# Editing a nanobody against a DUF222 protein

The surface this nanobody covers is mostly helical, with leucine, alanine and valine side chains set among polar and charged ones, plus a short stretch of loop. It belongs to a DUF222 domain-containing protein from Microbacterium. Every structure and outcome here is a prediction, with no binding measurements behind it.

The target sequence: MTTIDQRCADILAPATELLAATVSAGFNQTGIPSALEAARELRAVLAQGTDGISSDTYLDWHATADDMLESMIRELEQGDPVAARKILTDPRLGLHKLTIACAGMPGW

The starting nanobody: DVQLVESGGGLVQPGGSLRLSCAASESISRFHFMAWYRQGPGEQRELVAVISHKGKTFYADSVKGRFTISRDNAKNMVYLLMSNLRPEDTAVYYCNRITDGPWGQGTQVTVSS

A model of the two together, with the target as the first chain:
């Protein structure tokens, strides 16, 4: 069982690394493996489920987040890290809603 | 809806420096990531630099070591200090909350001898 406070703490590092690795991969394709690793690590956190999480904003983001990450992985595997970054930074479906859900929490 | 207004662009010689400013219409302390993007002539808009609310920074490889992003949450400002400018840095620069829109007017930076 995970509270919203604990989920935001657990997801901060993988989400930050995903952003950094994906931006880097867009400028140097040798960075694609690091971006793939970060995306898979974030999916592993999401796979722990949402039991105990009461934040509606977080749950709304979580409901489509795995699909977003799968789409990013597909683009990265096809050698298109710019498309992957555009998915990650999409204002509706990307990381934006997660940053709102965790706003004000330690590290956020 | 937060509104972001970019300023500080201009014409500069190669090797020169500029500081761009981004003024927000509301408090930026609630936004974990703030970012600068740029769009050069005939190019797609690209992400240049990102800063977290705790000050951790990320840069595109093409600008790493030359550009510095900073934020002043108390003044609702984000800055981009650009040093050792090159002609390929010529672009309209935009600030954003690490999203691909909506976009403000931007500020033009032109690096030309």
């Amino acid at each position: 069982m995970t509270t919203i406070d604990q989920r935001c703490a657990d997801i901060l590092a993988p989400a930050t690394e995903l952003l950094a690795a994906t931006v880097s991969a867009g400028f140097n394709q040798t960075g694609i493996p690091s971006a793939l690793e970060a995306a898979r690590e974030l999916r592993a956190v999401l796979a722990q489920g949402t039991d105990g999480i009461s934040s509606d904003t977080y749950l709304d983001w979580h409901a489509t987040a795995d699909d977003m990450l799968e789409s990013m992985i597909r683009e990265l595997e096809q050698g298109d890290p710019v498309a992957a970054r555009k998915i990650l930074t999409d204002p509706r479906l990307g990381l934006h809603k997660l940053t709102i859900a965790c706003a004000g929490m330690p590290g956020w | 809806d937060v509104q972001l207004v970019e300023s500080g662009g201009g014409l500069v010689q190669p090797g020169g420096s500029l500081r761009l400013s981004c003024a927000a219409s509301e408090s930026i302390s609630r936004f974990h990531f703030m970012a600068w993007y740029r769009q050069g002539p005939g190019e797609q808009r690209e992400l240049v630099a990102v800063i977290s609310h705790k000050g951790k920074t990320f840069y595109a490889d093409s600008v790493k070591g030359r550009f510095t992003i900073s934020r002043d949450n108390a003044k609702n400002m984000v800055y981009l200090l650009m040093s050792n400018l090159r002609p390929e840095d010529t672009a309209v620069y935009y600030c954003n909350r690490i999203t691909d829109g909506p976009w403000g007017q931007g500020t033009q930076v032109t690096v030309s001898s």

Residues are numbered sequentially along each chain, not by an antibody scheme. Each step edits the working design, the best one so far.

## Step 1: F33N

Can a small, polar asparagine replace the binder's F33, a CDR1 residue resting on target L19? The modelled interaction gets weaker, and the variant has no reliable placement. Losing nonpolar cover for the leucine is the likely cost, and F33 stays.

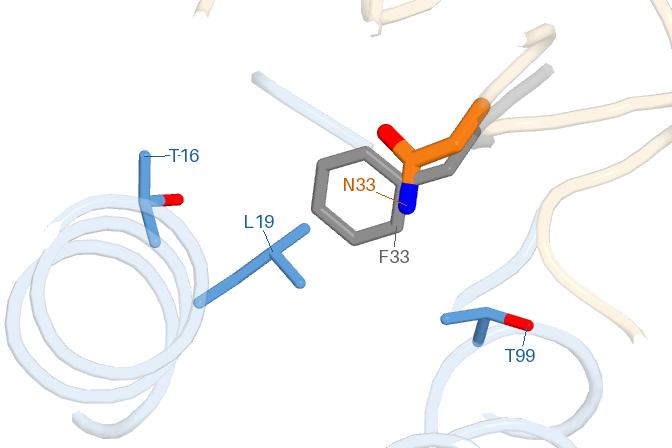
F33N beside target T16, L19 and T99, with the old side chain in gray, the new one in orange and target residues in blue. Throughout, dashed lines are the polar contacts of just the one model drawn; the description keeps to bonds found in a majority of the models.

## Step 2: D100P

In the binder's CDR3, D100 forms a salt bridge with target R85 and hydrogen bonds with target T89, including one between backbones. What does proline do here? It weakens the modelled interaction and leaves the pose uncertain. Proline has neither a negative charge nor a backbone NH, which may explain the loss. D100 is kept.

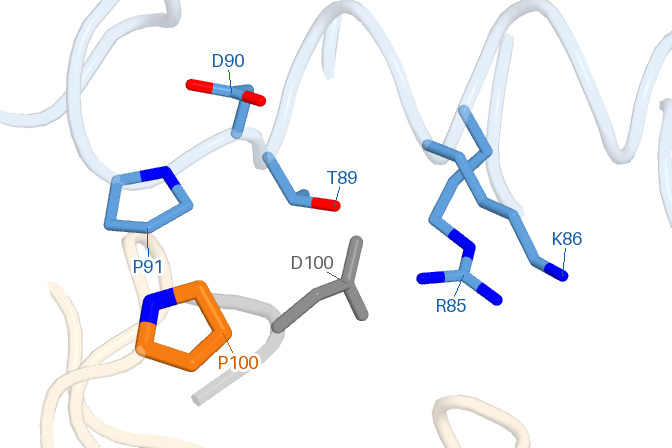
D100P laid onto the earlier pose, near target R85, T89 and P91.

## Step 3: F33R

Could arginine's long side chain take over from the binder's F33 against target L19? The modelled interaction is weaker, with no dependable pose, so phenylalanine remains. A charge probably sits poorly against this leucine.

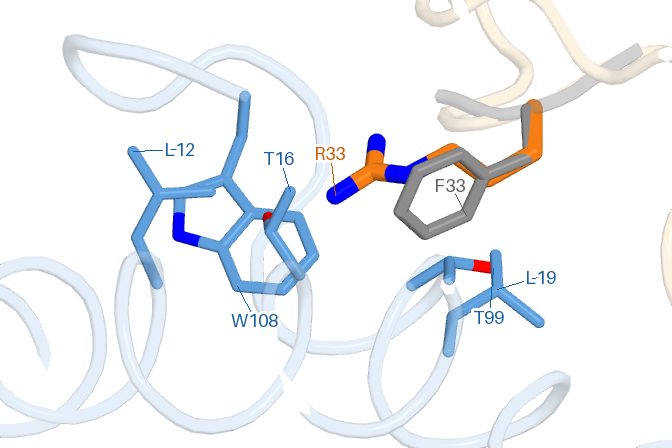
F33R laid onto the earlier pose, near target T16, L19 and W108.

## Step 4: I98N

The binder's I98, in CDR3, lies against target L19 and T89. How does asparagine compare? Predicted binding weakens, and the new contacts are unclear. Asparagine is similar in size but polar, suggesting that this spot needs hydrocarbon. I98 stays.

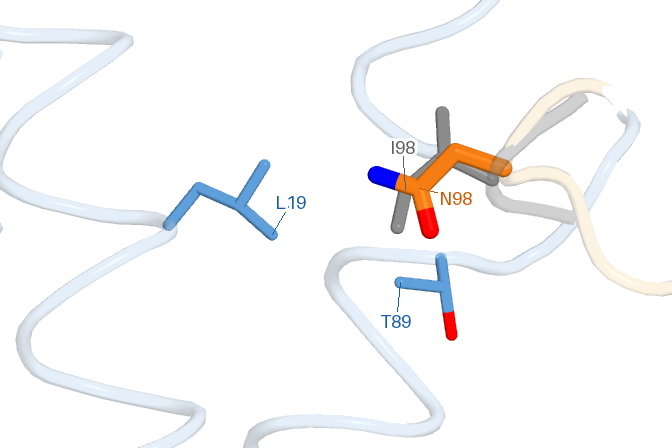
I98N laid onto the earlier pose, beside target L19 and T89.

## Step 5: F58V

What happens when the binder's F58, a CDR2 residue touching target A20, shrinks to valine? The modelled interaction gets much stronger, and F58V enters the working design.

The pose shifts, and V58 meets target T16, E17 and A20. Binder F33 gains target T16, while framework residue Y37 gains target V23 and F27. In exchange, binder A60 leaves target F27, and target T89 loses its contact with I98 and a hydrogen bond with D100. The compact valine plausibly lets the nanobody settle more snugly against the helix.

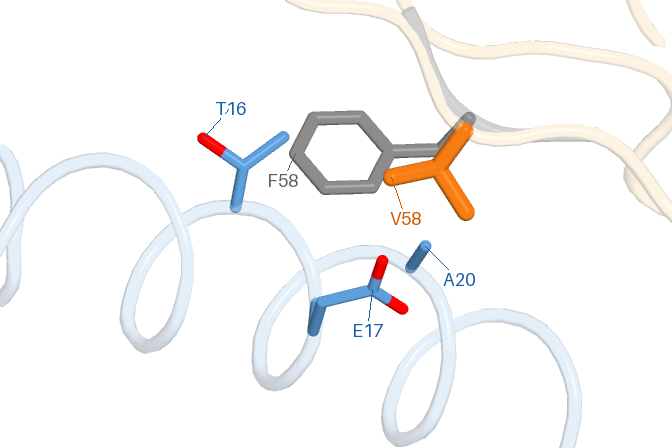
F58V with the old binder laid onto the new pose, beside target T16, E17 and A20.

## Step 6: I98Y

The binder's I98 now touches just target L19. Is there room for tyrosine? The modelled interaction becomes much weaker, and no trustworthy pose emerges. The ring may be too bulky for this space, so isoleucine is retained.

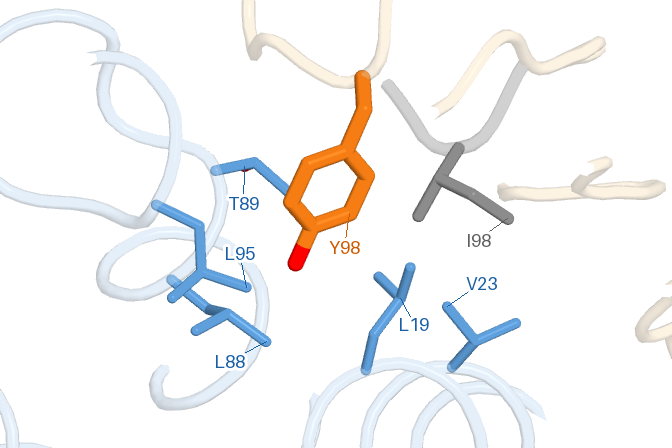
I98Y among target L19, V23, T89 and L95.

## Step 7: V58H

How does histidine fare in place of the binder's V58, against target T16, E17 and A20? Predicted binding falls sharply, with no settled placement, and V58 stays. Both rings tried here trail valine, which points to a preference for something small and nonpolar.

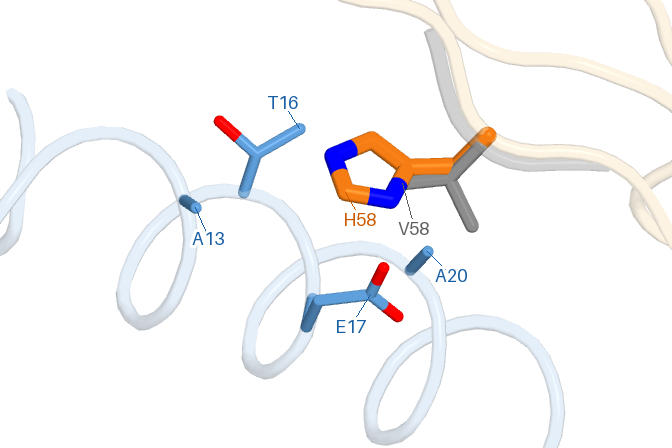
V58H laid onto the earlier pose, near target T16, E17 and A20.

## Step 8: K54R

In CDR2, the binder's K54 leans on the target loop at G107 and W108. Does a swap to arginine matter? The modelled interaction is about the same. R54 keeps both contacts and hydrogen bonds to the W108 backbone, but the two long, positive side chains appear to serve equally well. The working design keeps lysine.

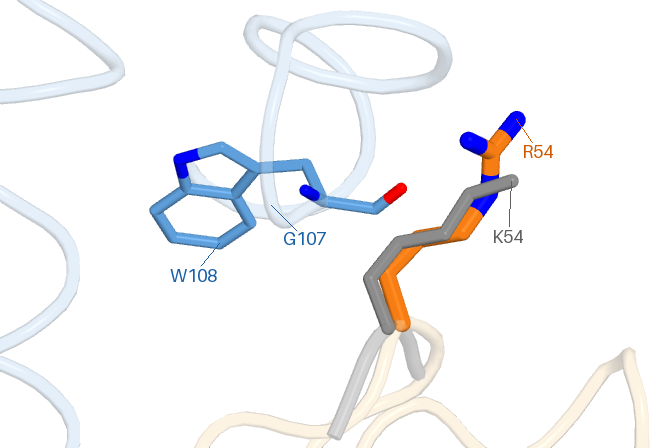
K54R beside target G107 and W108.

## Step 9: F33H

The binder's F33 now covers target T16 and L19. Can histidine's ring do that job? The modelled interaction gets much weaker, and the pose is unresolved. A smaller, more polar ring seems a poor substitute, so F33 remains.

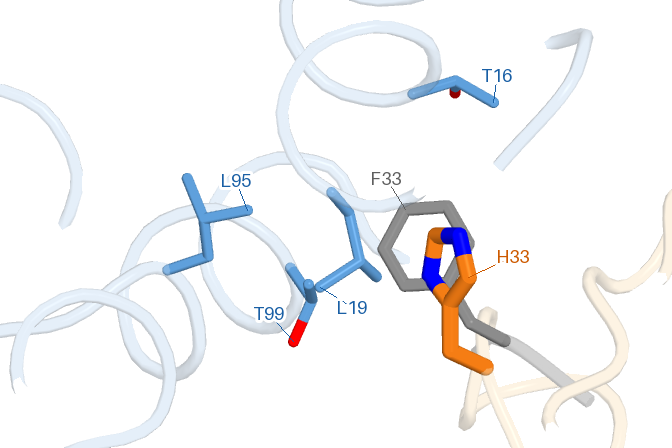
F33H among target T16, L19, L95 and T99.

## Step 10: I98V

What if the binder's I98, on target L19, is trimmed to valine? Predicted binding is essentially unchanged. V98 touches target L19 and V23, while binder Y37 loses its contact with V23. A slightly smaller branched hydrocarbon apparently suffices, but I98 is carried forward.

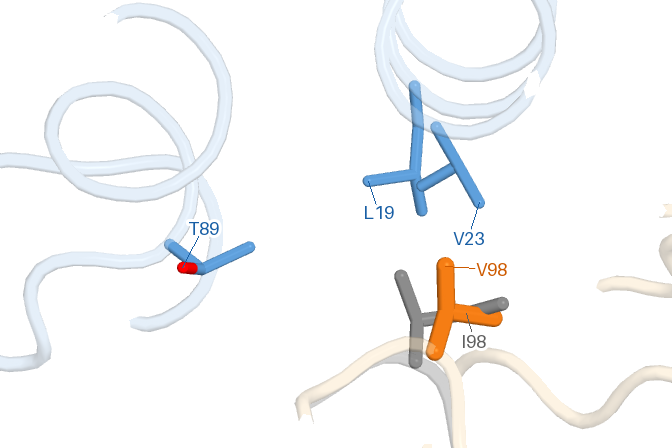
I98V beside target L19, V23 and T89.

## Step 11: D100W

Can tryptophan's broad surface stand in for the salt bridge between binder D100 and target R85? The modelled interaction is far weaker, without a credible pose, and D100 stays. Both replacements tried here remove the charge, so the salt bridge probably matters, though their shapes could also be at fault.

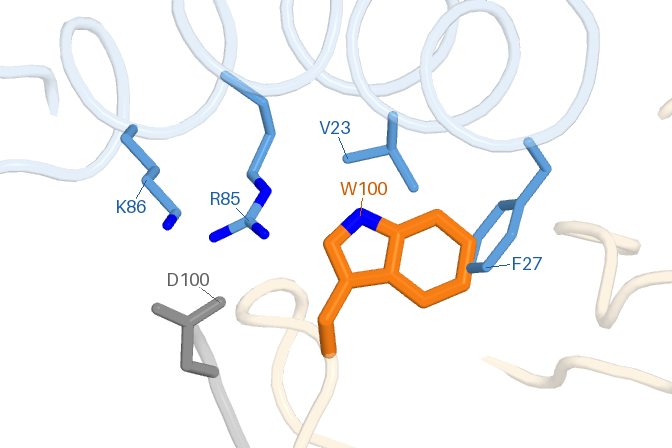
D100W laid onto the earlier pose, near target F27, R85 and K86.

## Step 12: H32F

The binder's H32, in CDR1, sits against target T99 and W108. What does phenylalanine change? The modelled interaction gets stronger, and H32F joins the working design. F32 keeps both contacts and adds target L12, although binder Y37 loses target V23. A larger, less polar ring likely suits the leucine and tryptophan around it.

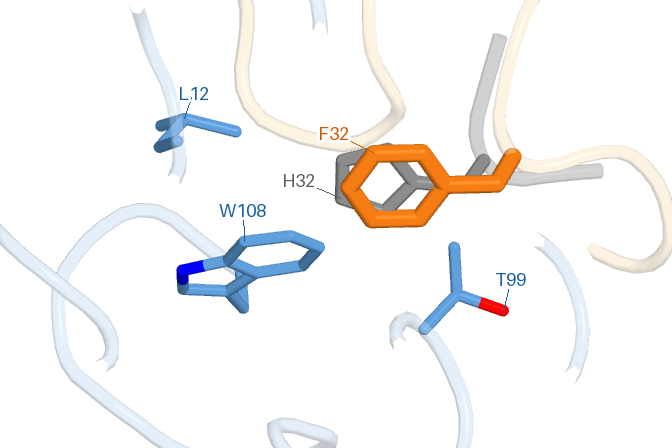
H32F beside target L12, T99 and W108.

## Step 13: I98L

Leucine has isoleucine's atoms with different branching. Does that matter where the binder's I98 meets target L19? The modelled interaction holds roughly level, so I98 stays.

The pose shifts, with L98 touching target L19, R85 and T89 and making a backbone hydrogen bond to T89. Binder F32 gains target A15 and T16, and binder L47 trades target A20 for F27. Framework residues Y37 and R45 both lose target F27. These gains and losses may simply cancel.

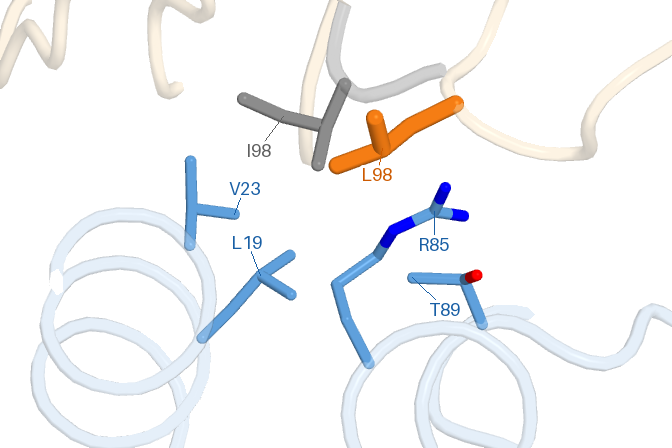
I98L among target L19, V23, R85 and T89.

## Step 14: F33L

Is leucine's nonpolar character enough to replace the binder's F33 on target T16 and L19? Predicted binding is much weaker, with no reliable contacts to inspect, and F33 is kept. Since asparagine, arginine and histidine also fall short, the site seems to need a side chain that is both flat and nonpolar.

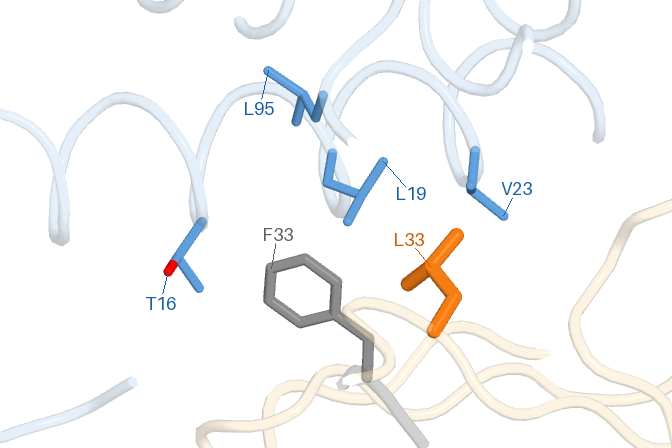
F33L among target T16, L19, V23 and L95.

## Step 15: V50W

In CDR2, the binder's V50 touches target A20. What comes of enlarging it to tryptophan? The modelled interaction weakens greatly, and the placement becomes uncertain. The large ring probably holds the nanobody off the helix, so valine remains.

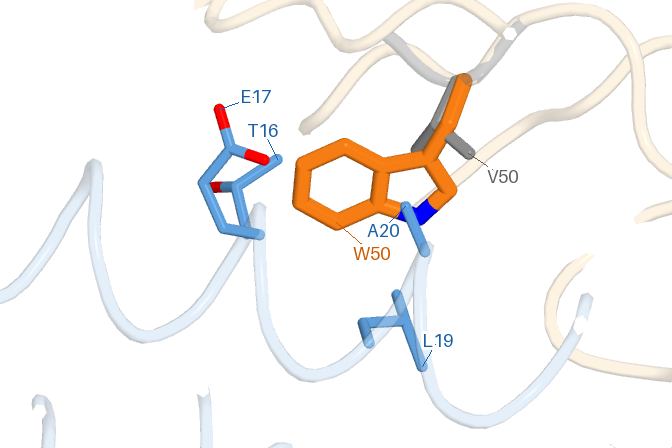
V50W laid onto the earlier pose, near target T16, L19 and A20.

## Step 16: K56Y

The binder's K56, also in CDR2, runs along target L12, A13 and T16. How does tyrosine do there? It strengthens the modelled interaction, and the working design takes K56Y. Y56 preserves those contacts and adds a hydrogen bond to target E17. Its ring likely offers the helix a broader, firmer surface while still allowing a polar contact.

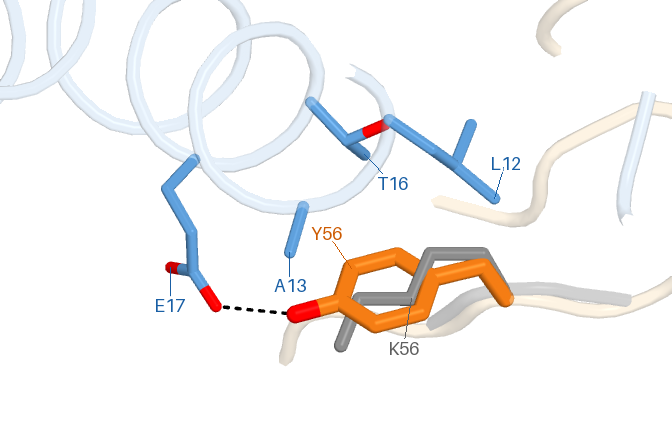
K56Y beside target L12, A13, T16 and E17.

## Step 17: I98L

With Y56 in place, what does leucine do at the binder's I98, which still touches target L19? The modelled interaction gets much weaker, with no convincing pose, and I98 stays. The same edit is neutral in step 13, before K56Y, and the contacts do not explain the difference.

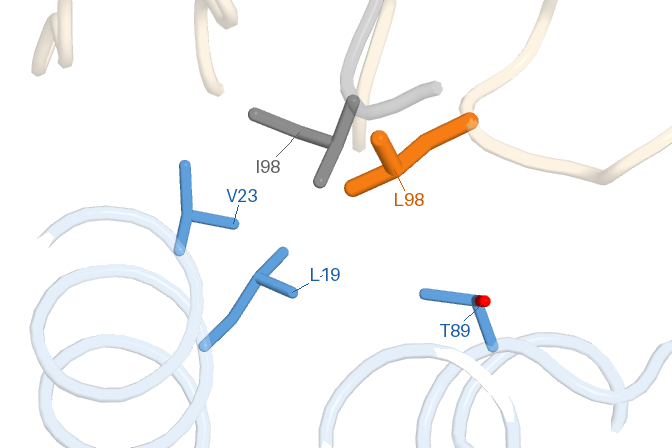
I98L beside target L19, V23 and T89.

## The resulting design

The best design carries H32F, K56Y and F58V. Its modelled interaction is much stronger than the starting nanobody's, and its interface is predicted with confidence.

Its sequence: DVQLVESGGGLVQPGGSLRLSCAASESISRFFFMAWYRQGPGEQRELVAVISHKGYTVYADSVKGRFTISRDNAKNMVYLLMSNLRPEDTAVYYCNRITDGPWGQGTQVTVSS

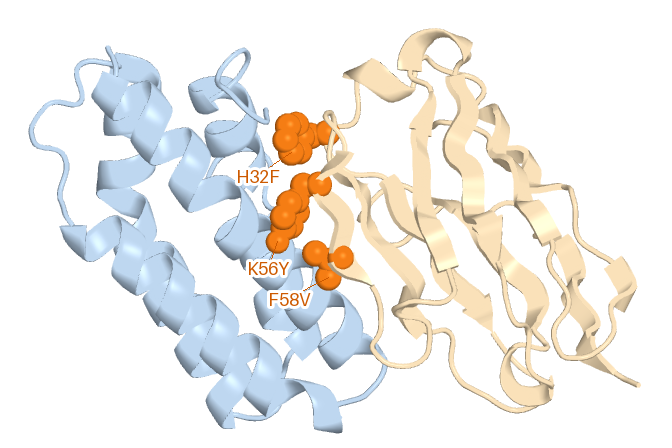
The whole final complex, with the target in pale blue, the binder in pale orange and the side chains changed by H32F, K56Y and F58V as orange spheres.

## What this target wants from a binder

The predictions favor a close, largely nonpolar fit along the target's helical stretch from L12 to F27. Aromatic rings suit three binder positions: F32 against target L12, T99 and W108, F33 against T16 and L19, and Y56 along L12, A13 and T16 with a hydrogen bond to E17. Compact valines suit binder positions 50 and 58, facing target A20. At position 98, isoleucine or valine covers target L19, while leucine is unreliable.

Around this core, the binder's framework residues Y37 and R45 meet target F27, and L47 meets A20 and V23, though none is tested by an edit. Lysine or arginine serves at binder position 54 beside the target loop, and aspartate is favored at 100 opposite target R85.

The predictions argue against replacing F33, putting bulky rings at binder positions 50, 58 or 98, making 98 polar, or giving up the negative charge at 100.